A minibinder against 6-carboxy-5,6,7,8-tetrahydropterin synthase

The starting design is an 87-residue minibinder that lays two helices across the surface of bacterial 6-carboxy-5,6,7,8-tetrahydropterin synthase. All structures and binding effects described here are computed, and none has been measured.

Target sequence: MFDIFIDTHFAGAHHLRDYPGDCEKPHGHNWKVKVTARATELDRCGMAIDFKVLKKIVKEVIDKLDHNDLNTLPYFQDKNPSSEHIARFIFDEVSALLTNKNHSLRTVTVLETDTQGLTYYGNQDHGGELR

Starting design: GKSLKMIKVERFYREAMKFLRELYEGIKTDPDERDYYAKFFYKTSENVKNYLEEVMKELPEEDREEIEEWLKELEELKKKVEEFLNQ

On the binder's first helix, R11 forms a salt bridge with target D18, E15 hydrogen-bonds to target H15, and F19 rests against target A13, P26 and D69. On the second, Y36 and F40 cover the area around target A11, H27 and H67, while K43 and T44 hydrogen-bond to the target's backbone. Farther along, binder N47 and V48 meet target T72, and binder Y51 meets target Q77. Each step changes the binder that ranks best so far, called the current lead.

The first step is Y51Q, which I'd call a loser for predicted binding, by a wide margin. The tyrosine lies against target Q77, whereas the glutamine variant cannot be placed reliably on the target. The broad aromatic face probably gives support that a flexible amide does not.

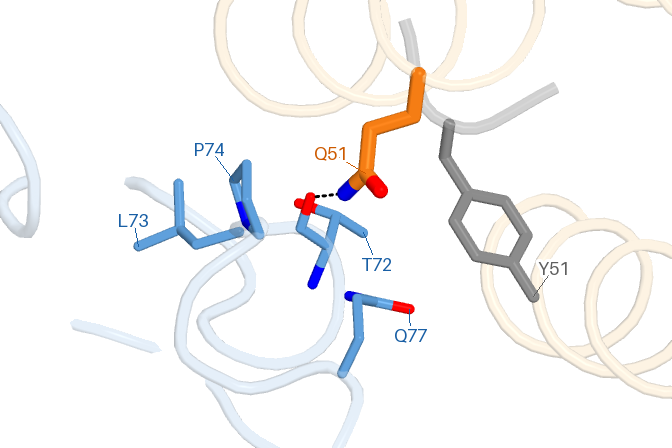
Binder change Y51Q, with the old side chain in gray, the new one in orange, and target T72, L73, P74 and Q77 in blue. Only one of the repeated predictions is pictured each time, with dashes for its possible hydrogen bonds; the description keeps to bonds found in a majority of the models.

The binder is next modified through F12Y, E22Y and Y51Q, and its predicted affinity falls steeply. In the current lead, F12 touches target T72 and Q77, and E22 touches target P26. The variant has no dependable binding geometry. Y51Q does similar damage alone, so little can be learned about the two new tyrosines.

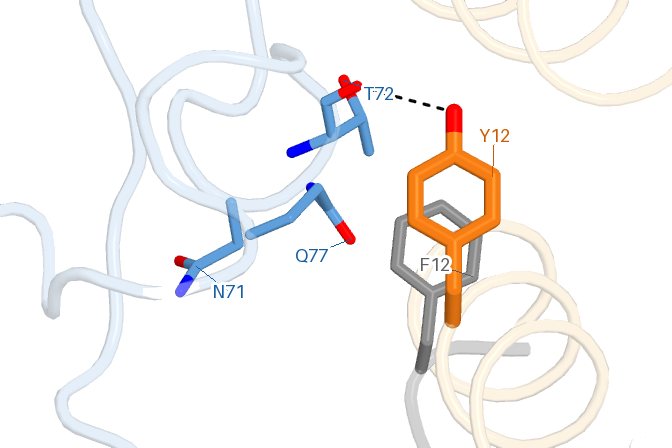
Binder change F12Y beside target N71, T72 and Q77.

There is reason to expect that E15D, E22N and L59F together make binding weaker. The shorter D15 loses the hydrogen bond to target H15, and N22 no longer stays against target P26. Binder position 59, in a loop, has no lasting target contact with either side chain. Either loss on the first helix could contribute.

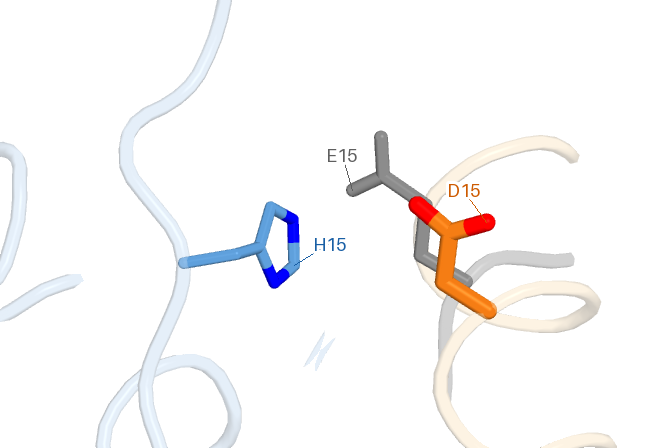
Binder change E15D beside target H15.

R11A, L23F and K39H may render the binder far less potent than the current lead, according to the prediction. The original residues meet target D18, P26 and H67, respectively, but the variant's placement is uncertain. Alanine cannot keep the salt bridge, a plausible cost that cannot be separated from the other changes.

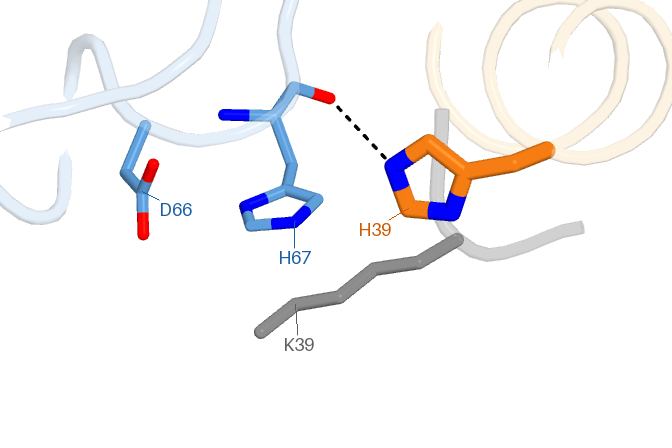
Binder change K39H beside target D66 and H67.

The E22N variant, built from the current lead, is predicted to be the weaker binder. Glutamate and asparagine both rest against target P26, so the contacts do not explain the drop. This change may account for some of the earlier loss with E15D and L59F.

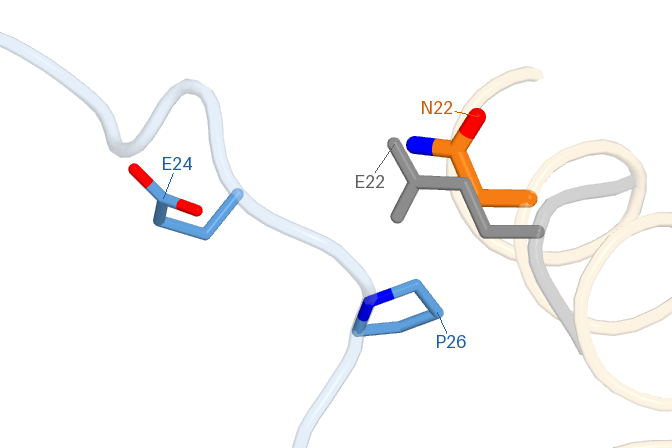
Binder change E22N beside target E24 and P26.

Predicted affinity after R11S, A16R and N47F is greatly reduced, and no trustworthy arrangement emerges. Serine gives up the charge that pairs with target D18, and arginine adds bulk where A16 just grazes target T72. Phenylalanine cannot make the hydrogen bonds that N47 offers target N68 and T72. Any of these could be responsible.

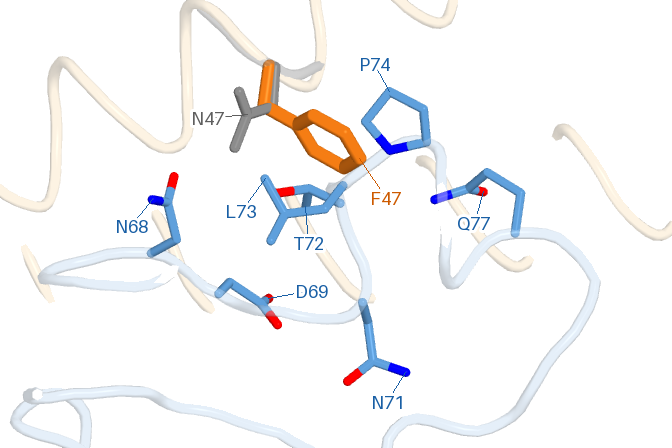
Binder change N47F, overlaid on the earlier design's pose, near target N68, D69, T72 and Q77.

I'd call V48S a heavy loser for modelled binding. Valine sits against target T72, and with serine the binder finds no convincing position. Threonine has a methyl group as well as a hydroxyl, and this contact appears to need a nonpolar partner.

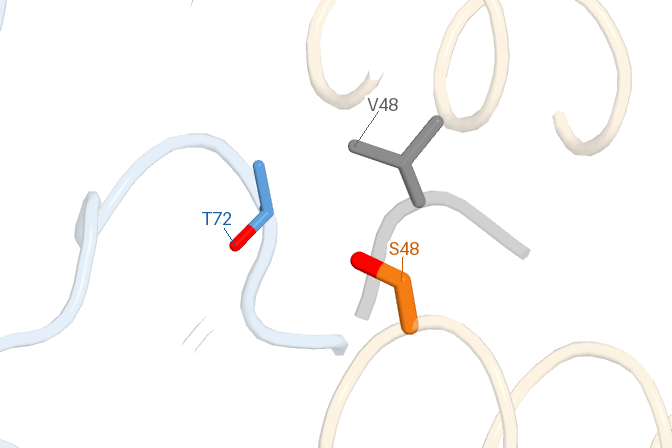
Binder change V48S beside target T72.

Through N47K the binder is modified at a single position, and its computed affinity falls sharply. The compact asparagine amide hydrogen-bonds to target N68 and T72, while the lysine variant has no reliable fit. Lysine is longer, is charged and cannot accept a hydrogen bond, which may make it a poor match here.

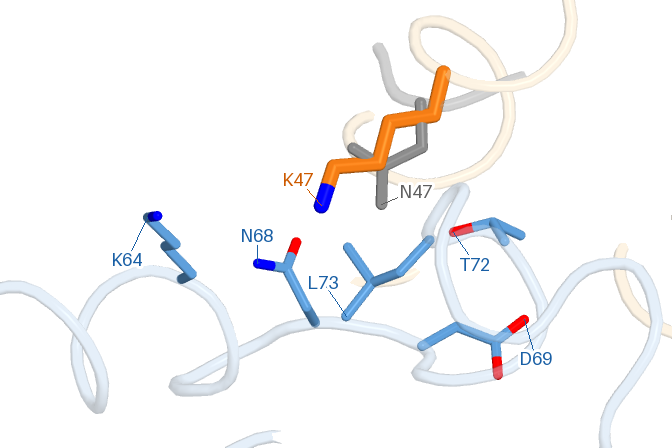
Binder change N47K near target K64, N68, D69 and T72.

There is reason to expect that Y37Q weakens binding. This second-helix tyrosine leans on target P26 and H27, and glutamine holds neither. Binder L23, Y36 and T44 also lose their packing against target P26, H27 and T72, respectively, suggesting that the ring helps seat the starting design.

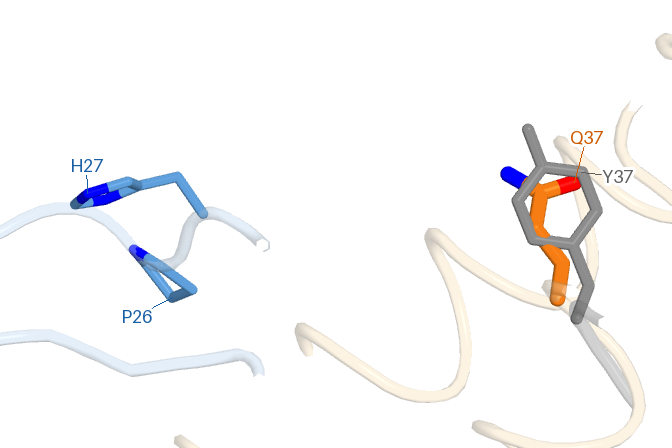
Binder change Y37Q beside target P26 and H27.

E15A, F19I and Y36D may, as modelled, render the binder less potent than the current lead. A15 loses the hydrogen bond to target H15, and I19 keeps target P26 and D69 but no longer reaches A13. D36 only brushes target H67, and binder Y37 parts from target H27. With losses on both helices, this step alone cannot single out a cause.

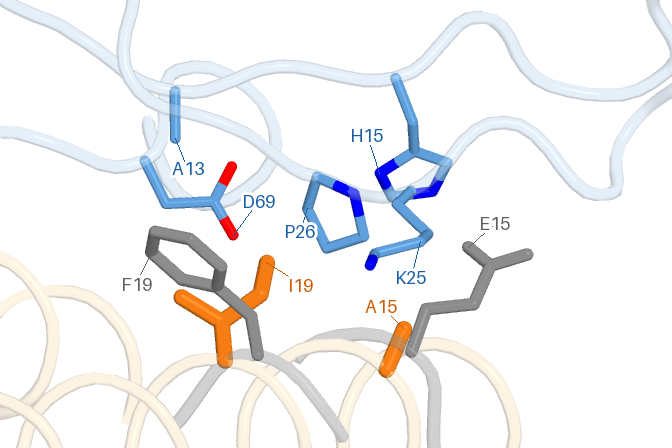
Binder changes F19I and E15A near target A13, H15, P26 and D69.

The Y36D variant is built from the current lead, still the starting design, and is predicted to be the stronger binder. Tyrosine lies against target A11, H27 and H67 and hydrogen-bonds to the H27 backbone. Aspartate trades all this for a hydrogen bond to target H67, and binder Y37 again loses target H27. A well-placed carboxylate beside histidine apparently outweighs the lost packing. Y36D is carried forward, and the previous step's loss now points to E15A, F19I or both.

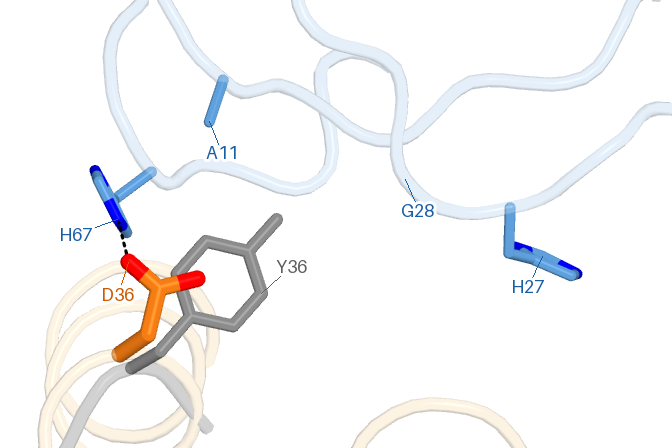
Binder change Y36D near target A11, H27, G28 and H67.

Expected affinity after R11H, F12H and F40M is much reduced, and the binder's position becomes unclear. Histidine, mostly uncharged, is a doubtful substitute for arginine opposite target D18, and is more polar than phenylalanine beside target T72 and Q77. Methionine lacks the flat ring that F40 spreads over target A11, G12, H67 and N68. The share due to each change is unknown.

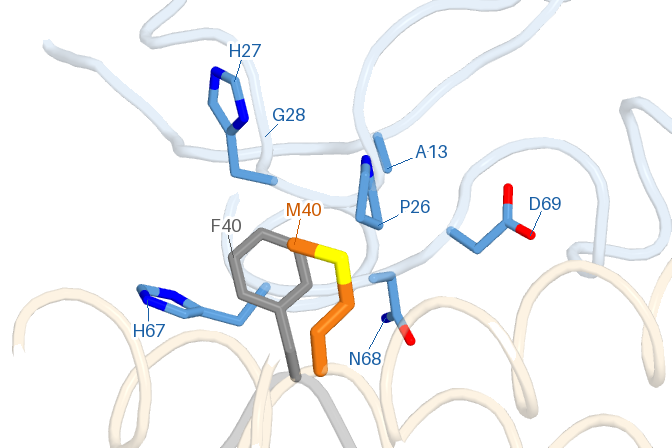
Binder change F40M near target A13, H27, H67 and N68.

I'd call the combination of E15D, K43N and N50D a winner for predicted binding, and it becomes the current lead. This time D15 keeps the hydrogen bond to target H15, so its reach seems to depend on the surrounding design. Binder K43 bonds to the backbone of target D63 and D66 and lies along H67 and N68, whereas the shorter N43 bonds to the backbone of target H67. Binder position 50 has no persistent contact before or after. The new backbone bond may help, but no variant isolates it.

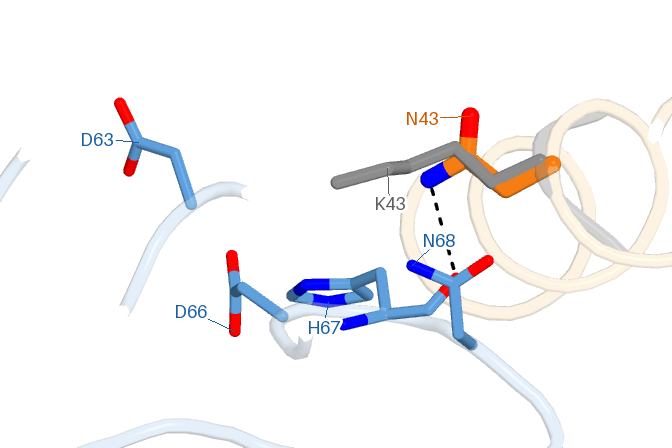
Binder change K43N near target D63, D66, H67 and N68.

The binder is then modified through F19Y, and its predicted affinity holds about steady. Both rings rest on target A13, P26 and D69, and the hydroxyl adds no hydrogen bond to the target. The ring itself seems to be what matters. The current lead keeps F19.

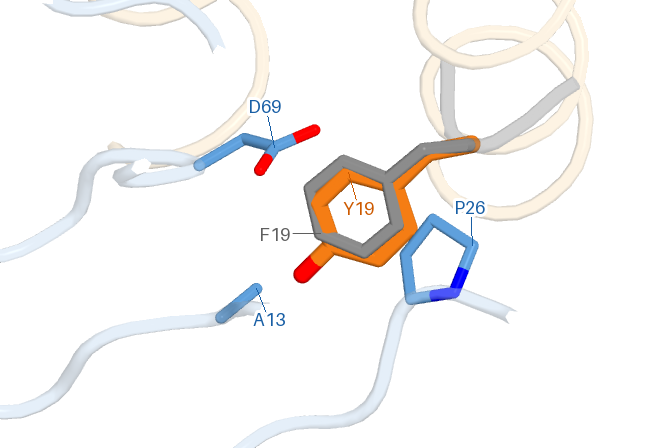
Binder change F19Y beside target A13, P26 and D69.

There is reason to expect that D36L, K39R and F40Y make binding far weaker. Leucine loses the hydrogen bond to target H67. Arginine stays against that histidine but lacks the salt bridge that K39 now makes with target D66. Y40 gains contact with target A13 and a hydrogen bond to the backbone of target G12, while binder V48 leaves target T72. The losses seem to outweigh these gains, though no one change can be blamed.

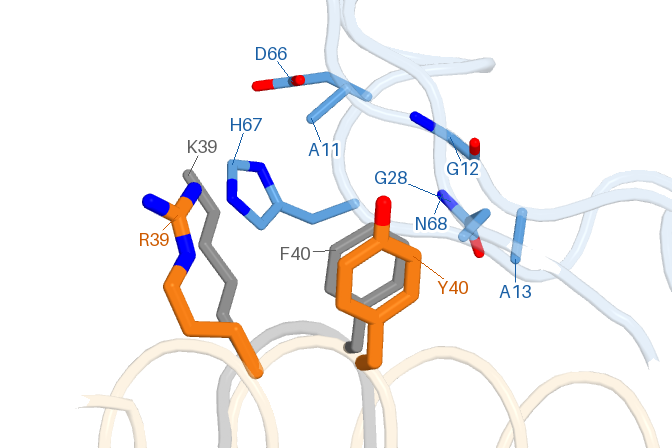
Binder changes F40Y and K39R near target G12, A13, D66 and H67.

N47S may render the binder much less potent than the current lead, by the same kind of prediction. Serine still bonds to target N68 and touches target T72, but its hydrogen bond to T72 is missing. New contacts from binder N43 and T44 to target N68 do not compensate. Together with the lysine and phenylalanine variants, this suggests that asparagine's value lies in bridging both target residues.

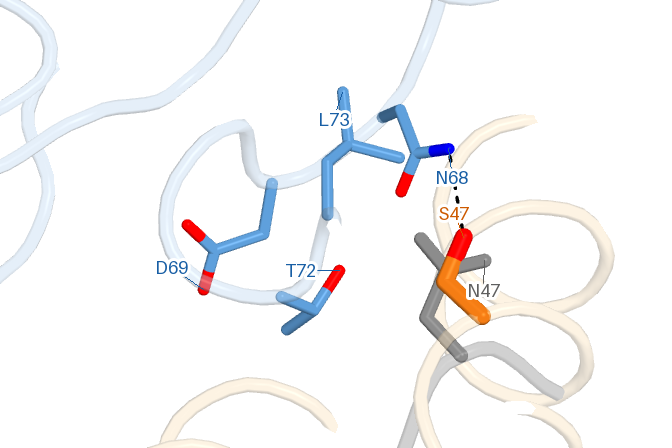
Binder change N47S near target N68, D69, T72 and L73.

The best design overall carries E15D, Y36D, K43N and N50D. It is predicted to bind far better than the starting design, and its interface is modelled with confidence.

Final design: GKSLKMIKVERFYRDAMKFLRELYEGIKTDPDERDDYAKFFYNTSENVKDYLEEVMKELPEEDREEIEEWLKELEELKKKVEEFLNQ

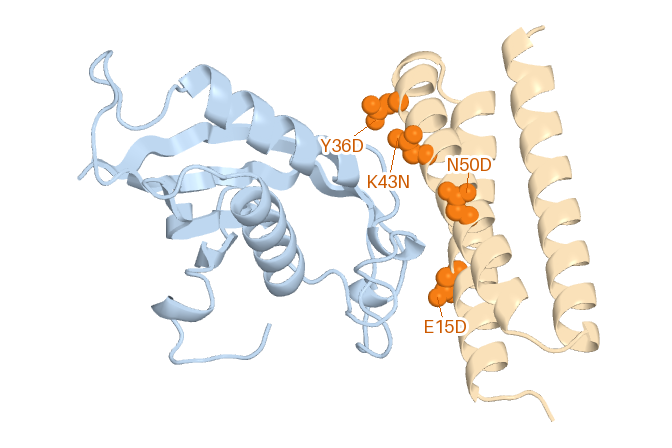
The whole final complex, with the target in pale blue, the binder in pale orange, and the side chains that differ from the start as orange spheres.

Against this target, the predictions most clearly favor a binder with asparagine at 47 to bridge target N68 and T72, a nonpolar valine at 48 against target T72, and an aromatic tyrosine at 51 against target Q77. They prefer aspartate to tyrosine at binder position 36, facing target H67, and accept phenylalanine or tyrosine at 19, over target A13, P26 and D69.

On the weaker evidence of combined changes, they favor keeping binder F12 and F40 as flat nonpolar surfaces, and binder R11 and K39 as partners for target D18 and D66. They also favor an acidic residue at binder position 15 that reaches target H15, and asparagine at 43 for the backbone of target H67. They argue against lysine or serine at binder position 47, serine at 48 and glutamine at 51. At least in the starting design, E22N and Y37Q are also best avoided.